# Design review: a helical minibinder against a bacterial globin

Target globin sequence: MELSDEQKELFASYRVGDTQYQLAGGEEGCFKLANDFYDQMETLEETQHILSLHPNNLEESRDKLARFLCFYLNGPHLYQEKYGNIQLGAAHAHIPIGSAERDAWLFCMARALDAQPWDQNFKEFLFIRFQTPAHRIQNRP

Starting binder sequence: MKPLWELQYEVARLQGKVYEIAFNSGNKELLDEYIDRFEKKYEEVSALMTEEEREDFDDLIDLGDPFYEFIKKLRR

The site on the globin combines a hydrophobic patch (F68, F71, Y72, I86 and L88), a set of arginines (R15, R129 and R136), a loop carrying H77, and a helix end around A12 and V16. The 76-residue binder lays helix 1 across target H77 and V16, while helix 3 meets the hydrophobic patch and target R136.

All structures and binding outcomes here are computed rather than measured. Each variant is built on and compared with the parent sequence, meaning the best design up to that point, and every change is in the binder.

## L4F + E53K

The variant L4F + E53K is predicted to bind worse, and is set aside. In the parent sequence, L4 on helix 1 only grazes target N85, and E53 on helix 3 has no steady partner. The variant has no reliable pose. The charge reversal may be unwelcome at an arginine-rich site, but its effect cannot be separated from that of the bulkier phenylalanine.

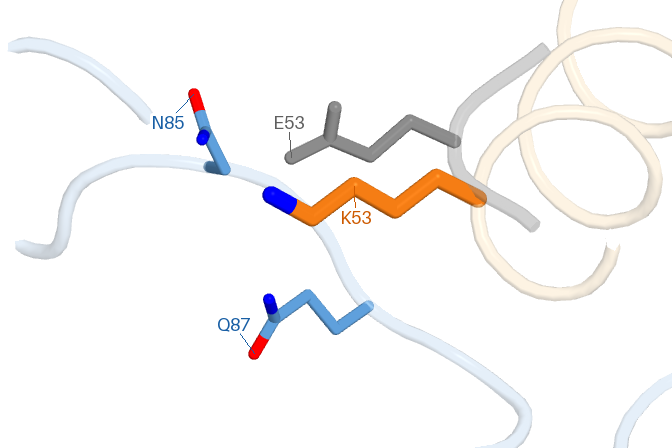
E53K is shown with target N85 and Q87, with the old side chain in gray, the new one in orange and target residues in blue. Only one of the repeated predictions is pictured each time, with dashes for its possible hydrogen bonds; the text counts only contacts that most of the models share.

## Y19L

Y19L is predicted to impair binding severely. Binder Y19, on helix 1, rests against target R15 and V16, and with leucine there the binder cannot be placed with confidence. Hydrophobicity alone seems insufficient: a broad aromatic ring probably covers these side chains in a way that a shorter, branched group cannot. Tyrosine stays.

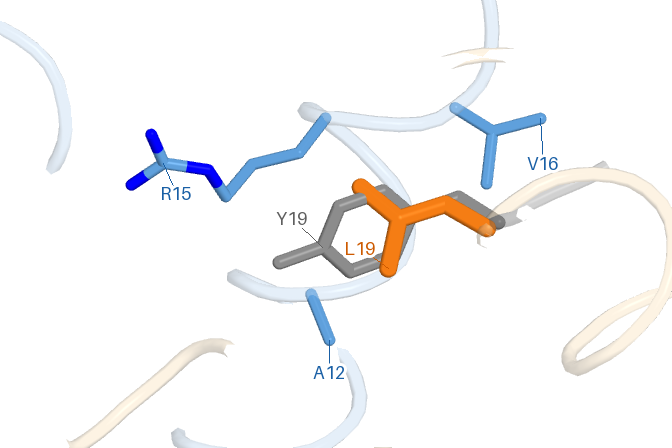
Y19L is shown with target A12, R15 and V16.

## G16A + E52M

With G16A + E52M the modelled interface improves, and this variant becomes the parent sequence. On helix 1, binder G16 only brushes target R15, V16 and G17, whereas alanine sits against G17. Alanine also generally stabilizes a helix relative to glycine. On helix 3, binder M52 still touches target A90 but gives up the glutamate's hydrogen bond to its backbone. The new packing may outweigh that loss, though neither change is tested alone.

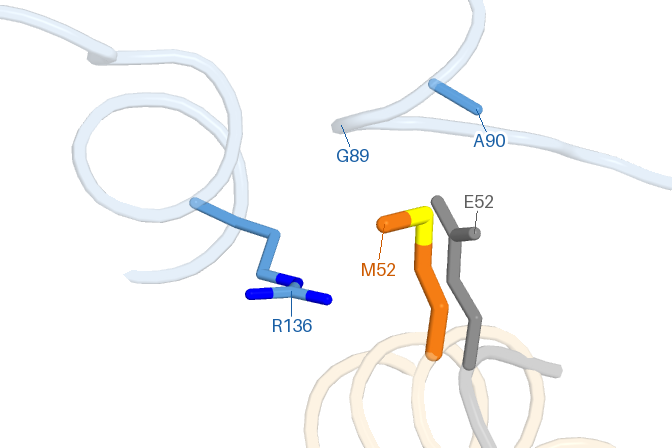
E52M is shown with target G89, A90 and R136.

## A16E + Y19E

A16E + Y19E ranks far worse and is dropped. In the parent sequence these helix 1 positions cover target R15 through G17, but the variant yields no trustworthy pose. A glutamate may be too large where the alanine meets target G17, and the other glutamate removes the tyrosine ring. Either or both could be responsible.

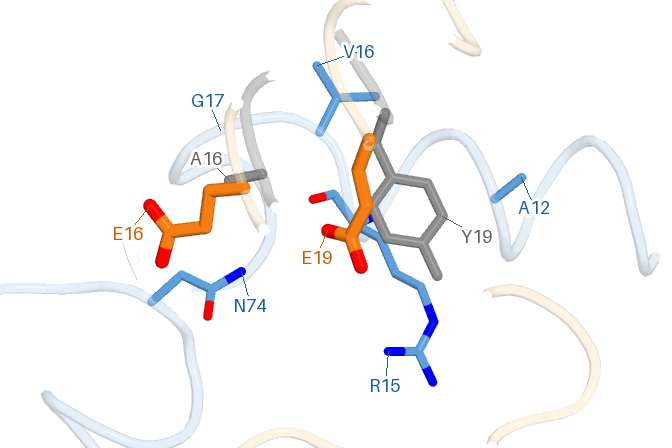
A16E and Y19E are shown with target A12, R15, V16, G17 and N74.

## E20D + M52E

The pair E20D + M52E is predicted to bind far better, and both changes are carried forward. Restoring binder E52 recovers the hydrogen bond to the backbone of target A90, which the methionine lacks. On helix 1, binder D20 lies against target V16 as the glutamate did, with the same charge on a shorter side chain. The recovered bond is the visible difference, but the starting design has it too, so the aspartate may well contribute.

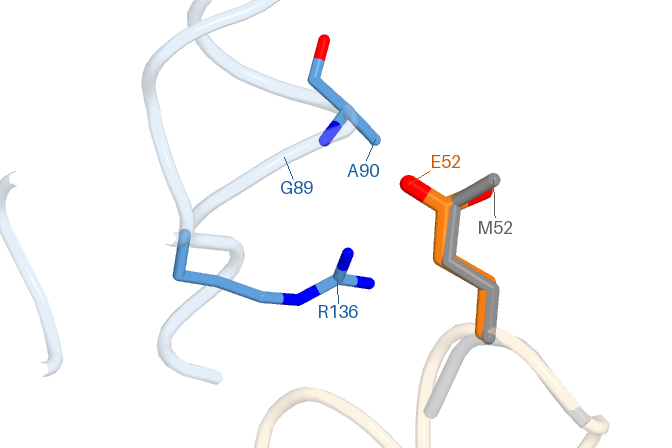
M52E is shown with target G89, A90 and R136.

## F23L

F23L is predicted to be tolerated, ranking about the same, and the parent sequence stands. Binder F23, late in helix 1, spans target E9, A12, S13 and V16. Leucine reaches only A12 and S13, and a backbone hydrogen bond between binder A16 and target G17 also disappears. These losses cost little, which suggests that a smaller hydrophobic group does most of the job here.

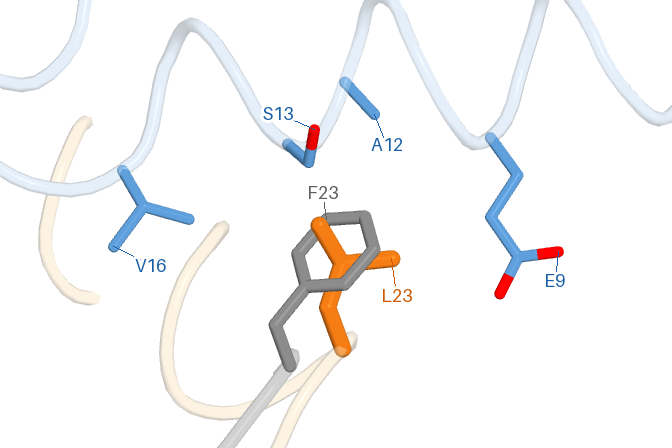
F23L is shown with target E9, A12, S13 and V16.

## N24L

The modelled interface deteriorates sharply with N24L, so asparagine is retained. Binder N24, on helix 1, hardly reaches target V16, while leucine packs against it. At the same time, binder A16 loses its packing and backbone hydrogen bond with target G17, and binder D20 leaves target V16 to bond with the G17 backbone. The added contact appears to come at the price of unseating the neighboring turns of the helix.

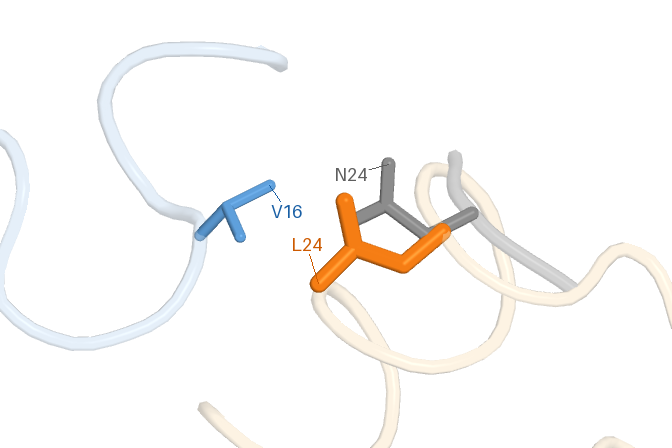
N24L is shown with target V16.

## D59I

D59I is predicted to be advantageous and joins the parent sequence. Binder D59, on helix 3, forms a salt bridge with target R136 in the starting design, but by this stage it only touches target T132. Isoleucine keeps that contact and adds target L88, P133 and R136. Nearby, binder E55 gains packing against target R136, while binder L60 loses touch with target L88. Despite the arginine's charge, this spot seems to suit a nonpolar group, which can lie against leucine, proline and the arginine's hydrocarbon stem.

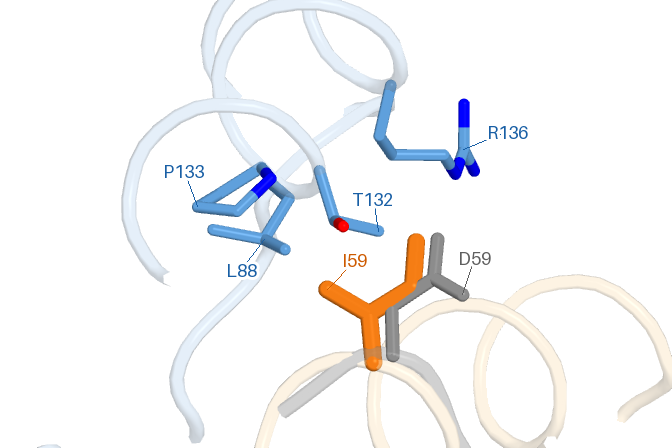
D59I is shown with target L88, T132, P133 and R136.

## P66E

P66E ranks worse and is not kept. Binder P66, on helix 4, packs against target R15. Glutamate could in principle pair with that arginine, yet in the model it makes only glancing contact and no salt bridge. The likely cost is the loss of the proline's compact packing with nothing to replace it.

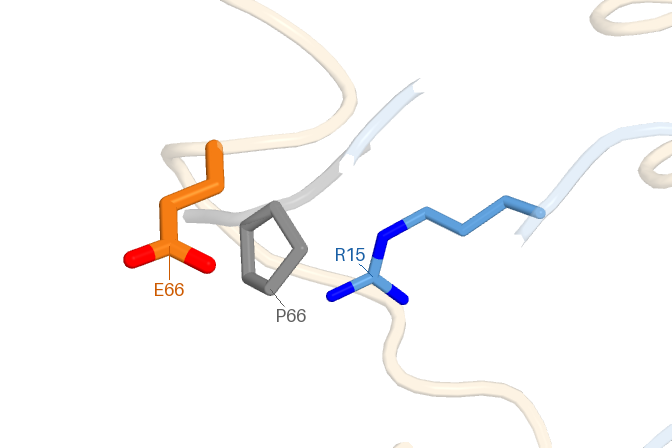
P66E is shown with target R15.

## D56A

D56A is predicted to be highly damaging and is rejected. From helix 3, binder D56 packs against target L88, hydrogen-bonds to its backbone and forms a salt bridge with target R136. Alanine can make neither polar interaction, and no dependable pose emerges. The aspartate appears to be an anchor that ties the binder to a target loop and helix at once.

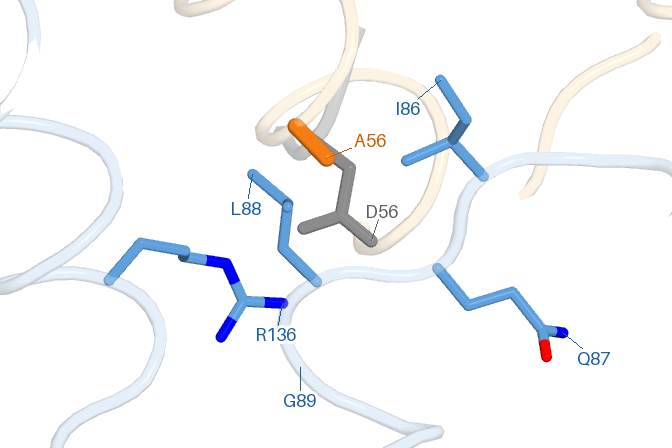
D56A, overlaid on the parent's pose, is shown with target I86, Q87, L88, G89 and R136.

## W5Y

W5Y is predicted to improve binding and is adopted. Early in helix 1, binder W5 contacts target H77, Q80 and G84, and tyrosine keeps H77 and Q80. The gains come from its neighbors: binder E6 now packs against and hydrogen-bonds to target H77, and binder Y9 bonds to the backbone of target G75. The smaller ring plausibly lets this end of the helix settle against the loop.

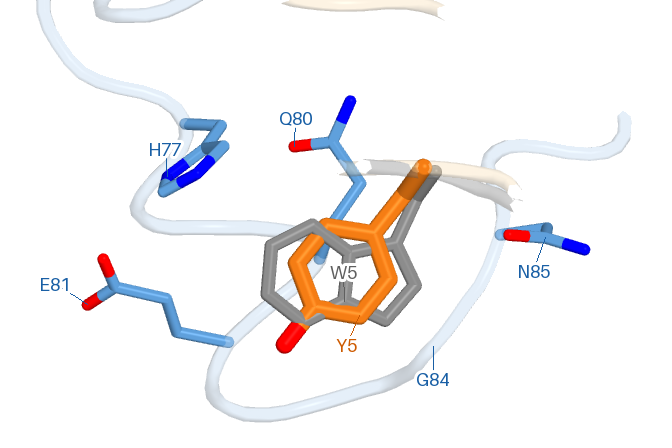
W5Y is shown with target H77, Q80, E81, G84 and N85.

## Y9Q

The Y9Q variant is predicted to bind far worse, leaving the parent sequence unchanged. Binder Y9, on helix 1, lies against target F71, P76 and H77 and hydrogen-bonds to the G75 backbone. Glutamine retains only target H77, from which binder Y5 and E6 both disengage. Binder L60 regains target L88, evidently without compensating. The tyrosine seems to support its neighbors' contacts as well as its own.

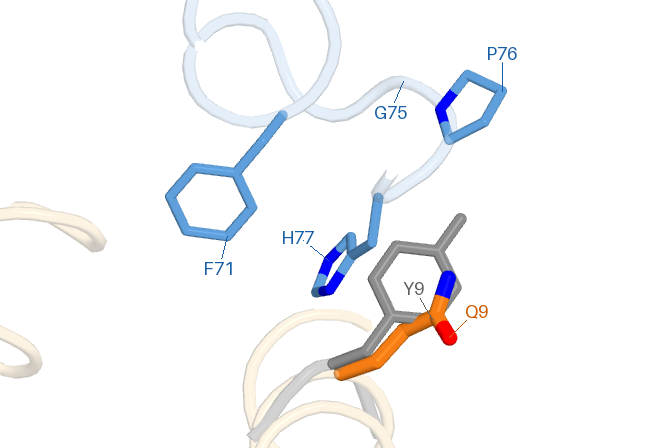
Y9Q is shown with target F71, G75, P76 and H77.

## D56F

D56F ranks far below the parent sequence and is discarded. Phenylalanine cannot reproduce the aspartate's bonds to target L88 and R136, and the binder's placement becomes uncertain. Although the hydrophobic patch is close, both a small and a large nonpolar side chain fare badly here, which points to a need for the carboxylate.

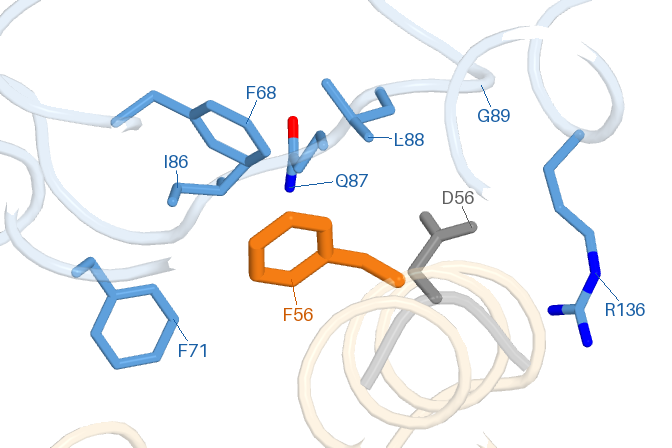
D56F is shown with target F68, F71, I86, Q87, L88, G89 and R136.

## Y19E

On its own, Y19E is predicted to impair binding greatly and is not retained. It removes the ring that covers target R15 and V16, and the model finds no convincing pose. An opposite charge near that arginine is apparently no substitute for aromatic packing. This change alone could account for the result of A16E + Y19E, so the effect of A16E remains unknown.

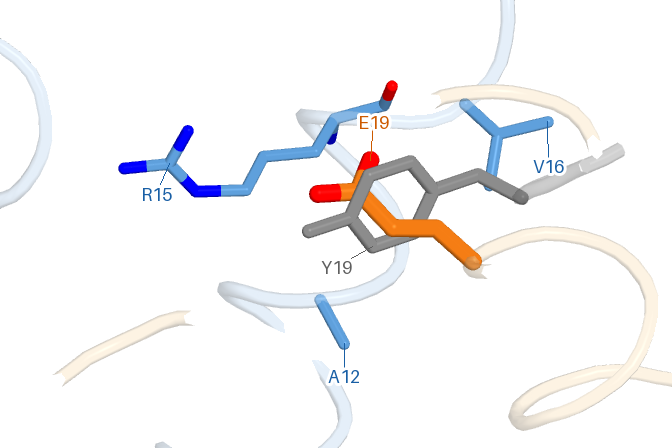
Y19E is shown with target A12, R15 and V16.

## Y5N + D20F

Together, Y5N + D20F are predicted to be very damaging, and neither is kept. In the parent sequence, Y5 meets target H77 and Q80, and D20 meets target V16. The variant removes a ring at one end of helix 1 and adds one toward the other. With no reliable pose, the contacts cannot show which matters more.

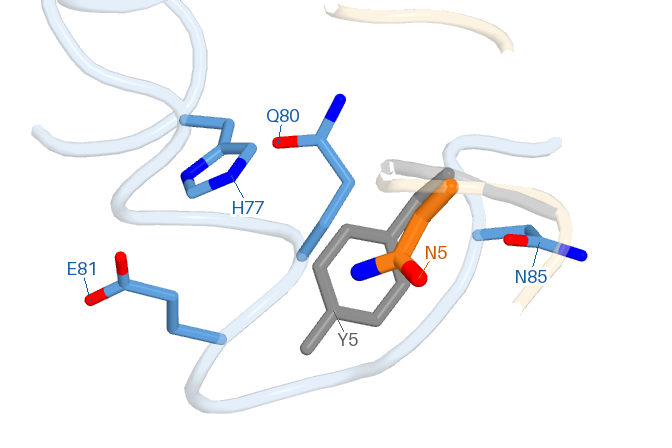
Y5N, overlaid on the parent's pose, is shown with target H77, Q80, E81 and N85.

## Y9L + E55D

Under Y9L + E55D the modelled interface deteriorates greatly, and the parent sequence holds. Like glutamine, leucine at binder position 9 keeps only target H77, and binder Y5 and E6 again lose that histidine. On helix 3, binder D55 still touches target R136 but lacks the glutamate's salt bridge, perhaps because it is shorter. Elsewhere, binder D65 pairs with target R15 and binder F67 reaches target L3 and K8, without rescuing the variant. Both changes remove interactions, so the blame may be shared.

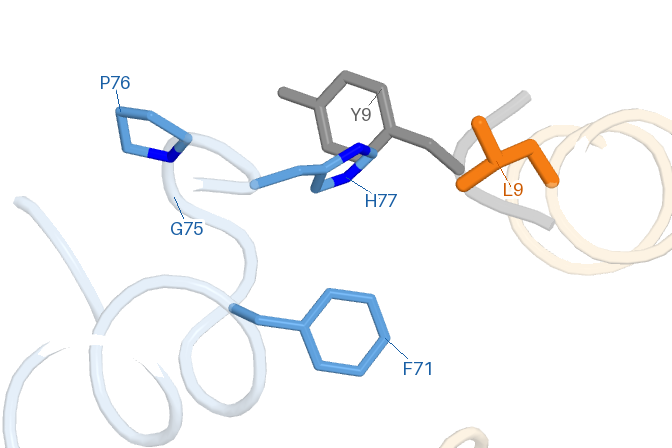
Y9L is shown with target F71, G75, P76 and H77.

## Y5R

Y5R ranks far worse, so tyrosine remains. Where binder Y5 rests on target H77 and Q80, arginine merely skims H77. Binder E6 also loses its hold on that histidine, and binder Y9 loses target F71. A flexible, charged side chain probably cannot seat this end of helix 1 as an aromatic ring does.

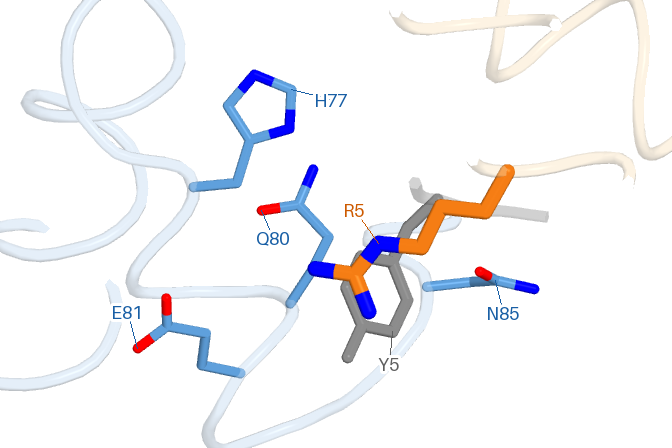
Y5R is shown with target H77, Q80, E81 and N85.

## D56F + L60E

D56F + L60E is predicted to bind far worse and is not taken forward. Binder L60, on helix 3, nestles among target F68, F71, Y72 and I86, while its backbone hydrogen-bonds to target R129. The variant cannot be positioned reliably. Burying a charge in that patch should be costly, but D56F is already very damaging alone, so the contribution of L60E is unresolved.

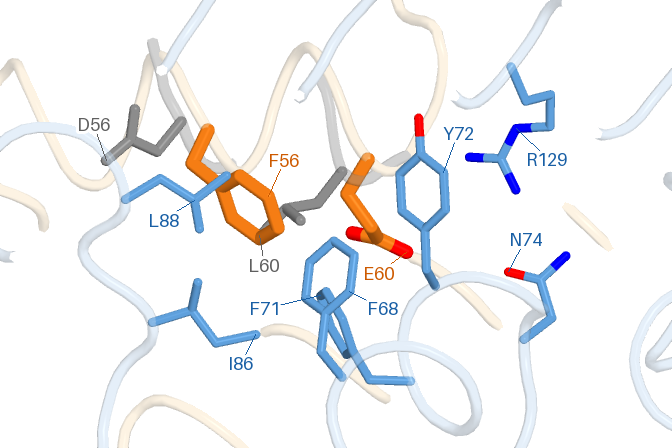
D56F and L60E are shown with target F68, F71, Y72, N74, I86, L88 and R129.

## The resulting design

The best design overall carries W5Y + G16A + E20D + D59I, with position 52 back at its original glutamate. It ranks far better than the starting design, and its interface is predicted with confidence.

Final binder sequence: MKPLYELQYEVARLQAKVYDIAFNSGNKELLDEYIDRFEKKYEEVSALMTEEEREDFDILIDLGDPFYEFIKKLRR

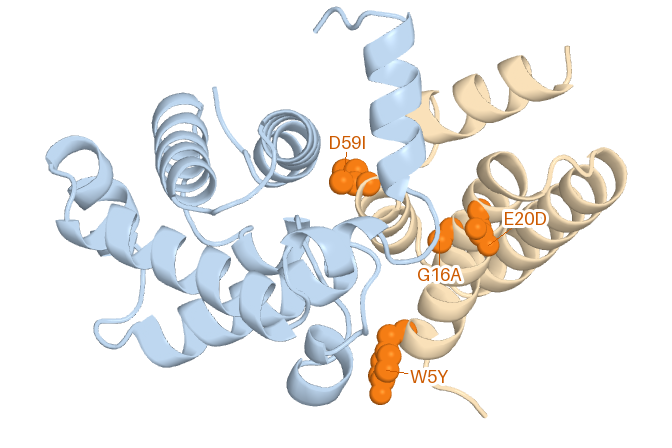
The whole final complex is shown with the target in pale blue, the binder in pale orange and the side chains that differ from the start as orange spheres.

## What the predictions favor

On binder helix 1, the predictions favor tyrosines at positions 5 and 9 against the target's H77 loop, supported by binder E6, and another tyrosine at 19 over target R15 and V16. Every nonaromatic replacement tried at these positions ranks far worse. Compact alanine at 16 and aspartate at 20 appear to suit target G17 and V16, although each arrived with another change. Position 23 accepts phenylalanine or leucine.

On binder helix 3, the favored pattern is acidic groups beside hydrophobic packing. Aspartate at 56 has the clearest support, linking the target's L88 backbone to R136. In the final model, binder E52 and E55 also pair with that arginine, and binder D62, in the following loop, pairs with target R15 and R129. Isoleucine is preferred to aspartate at 59, and leucine at 60 fills the hydrophobic patch. The case for positions 52, 55, 60 and 62 rests mainly on modelled contacts, since none is changed alone.

The predictions argue against nonpolar residues at 56, leucine at 24, and trading the packing at 19 or 66 for a glutamate simply because target R15 is near.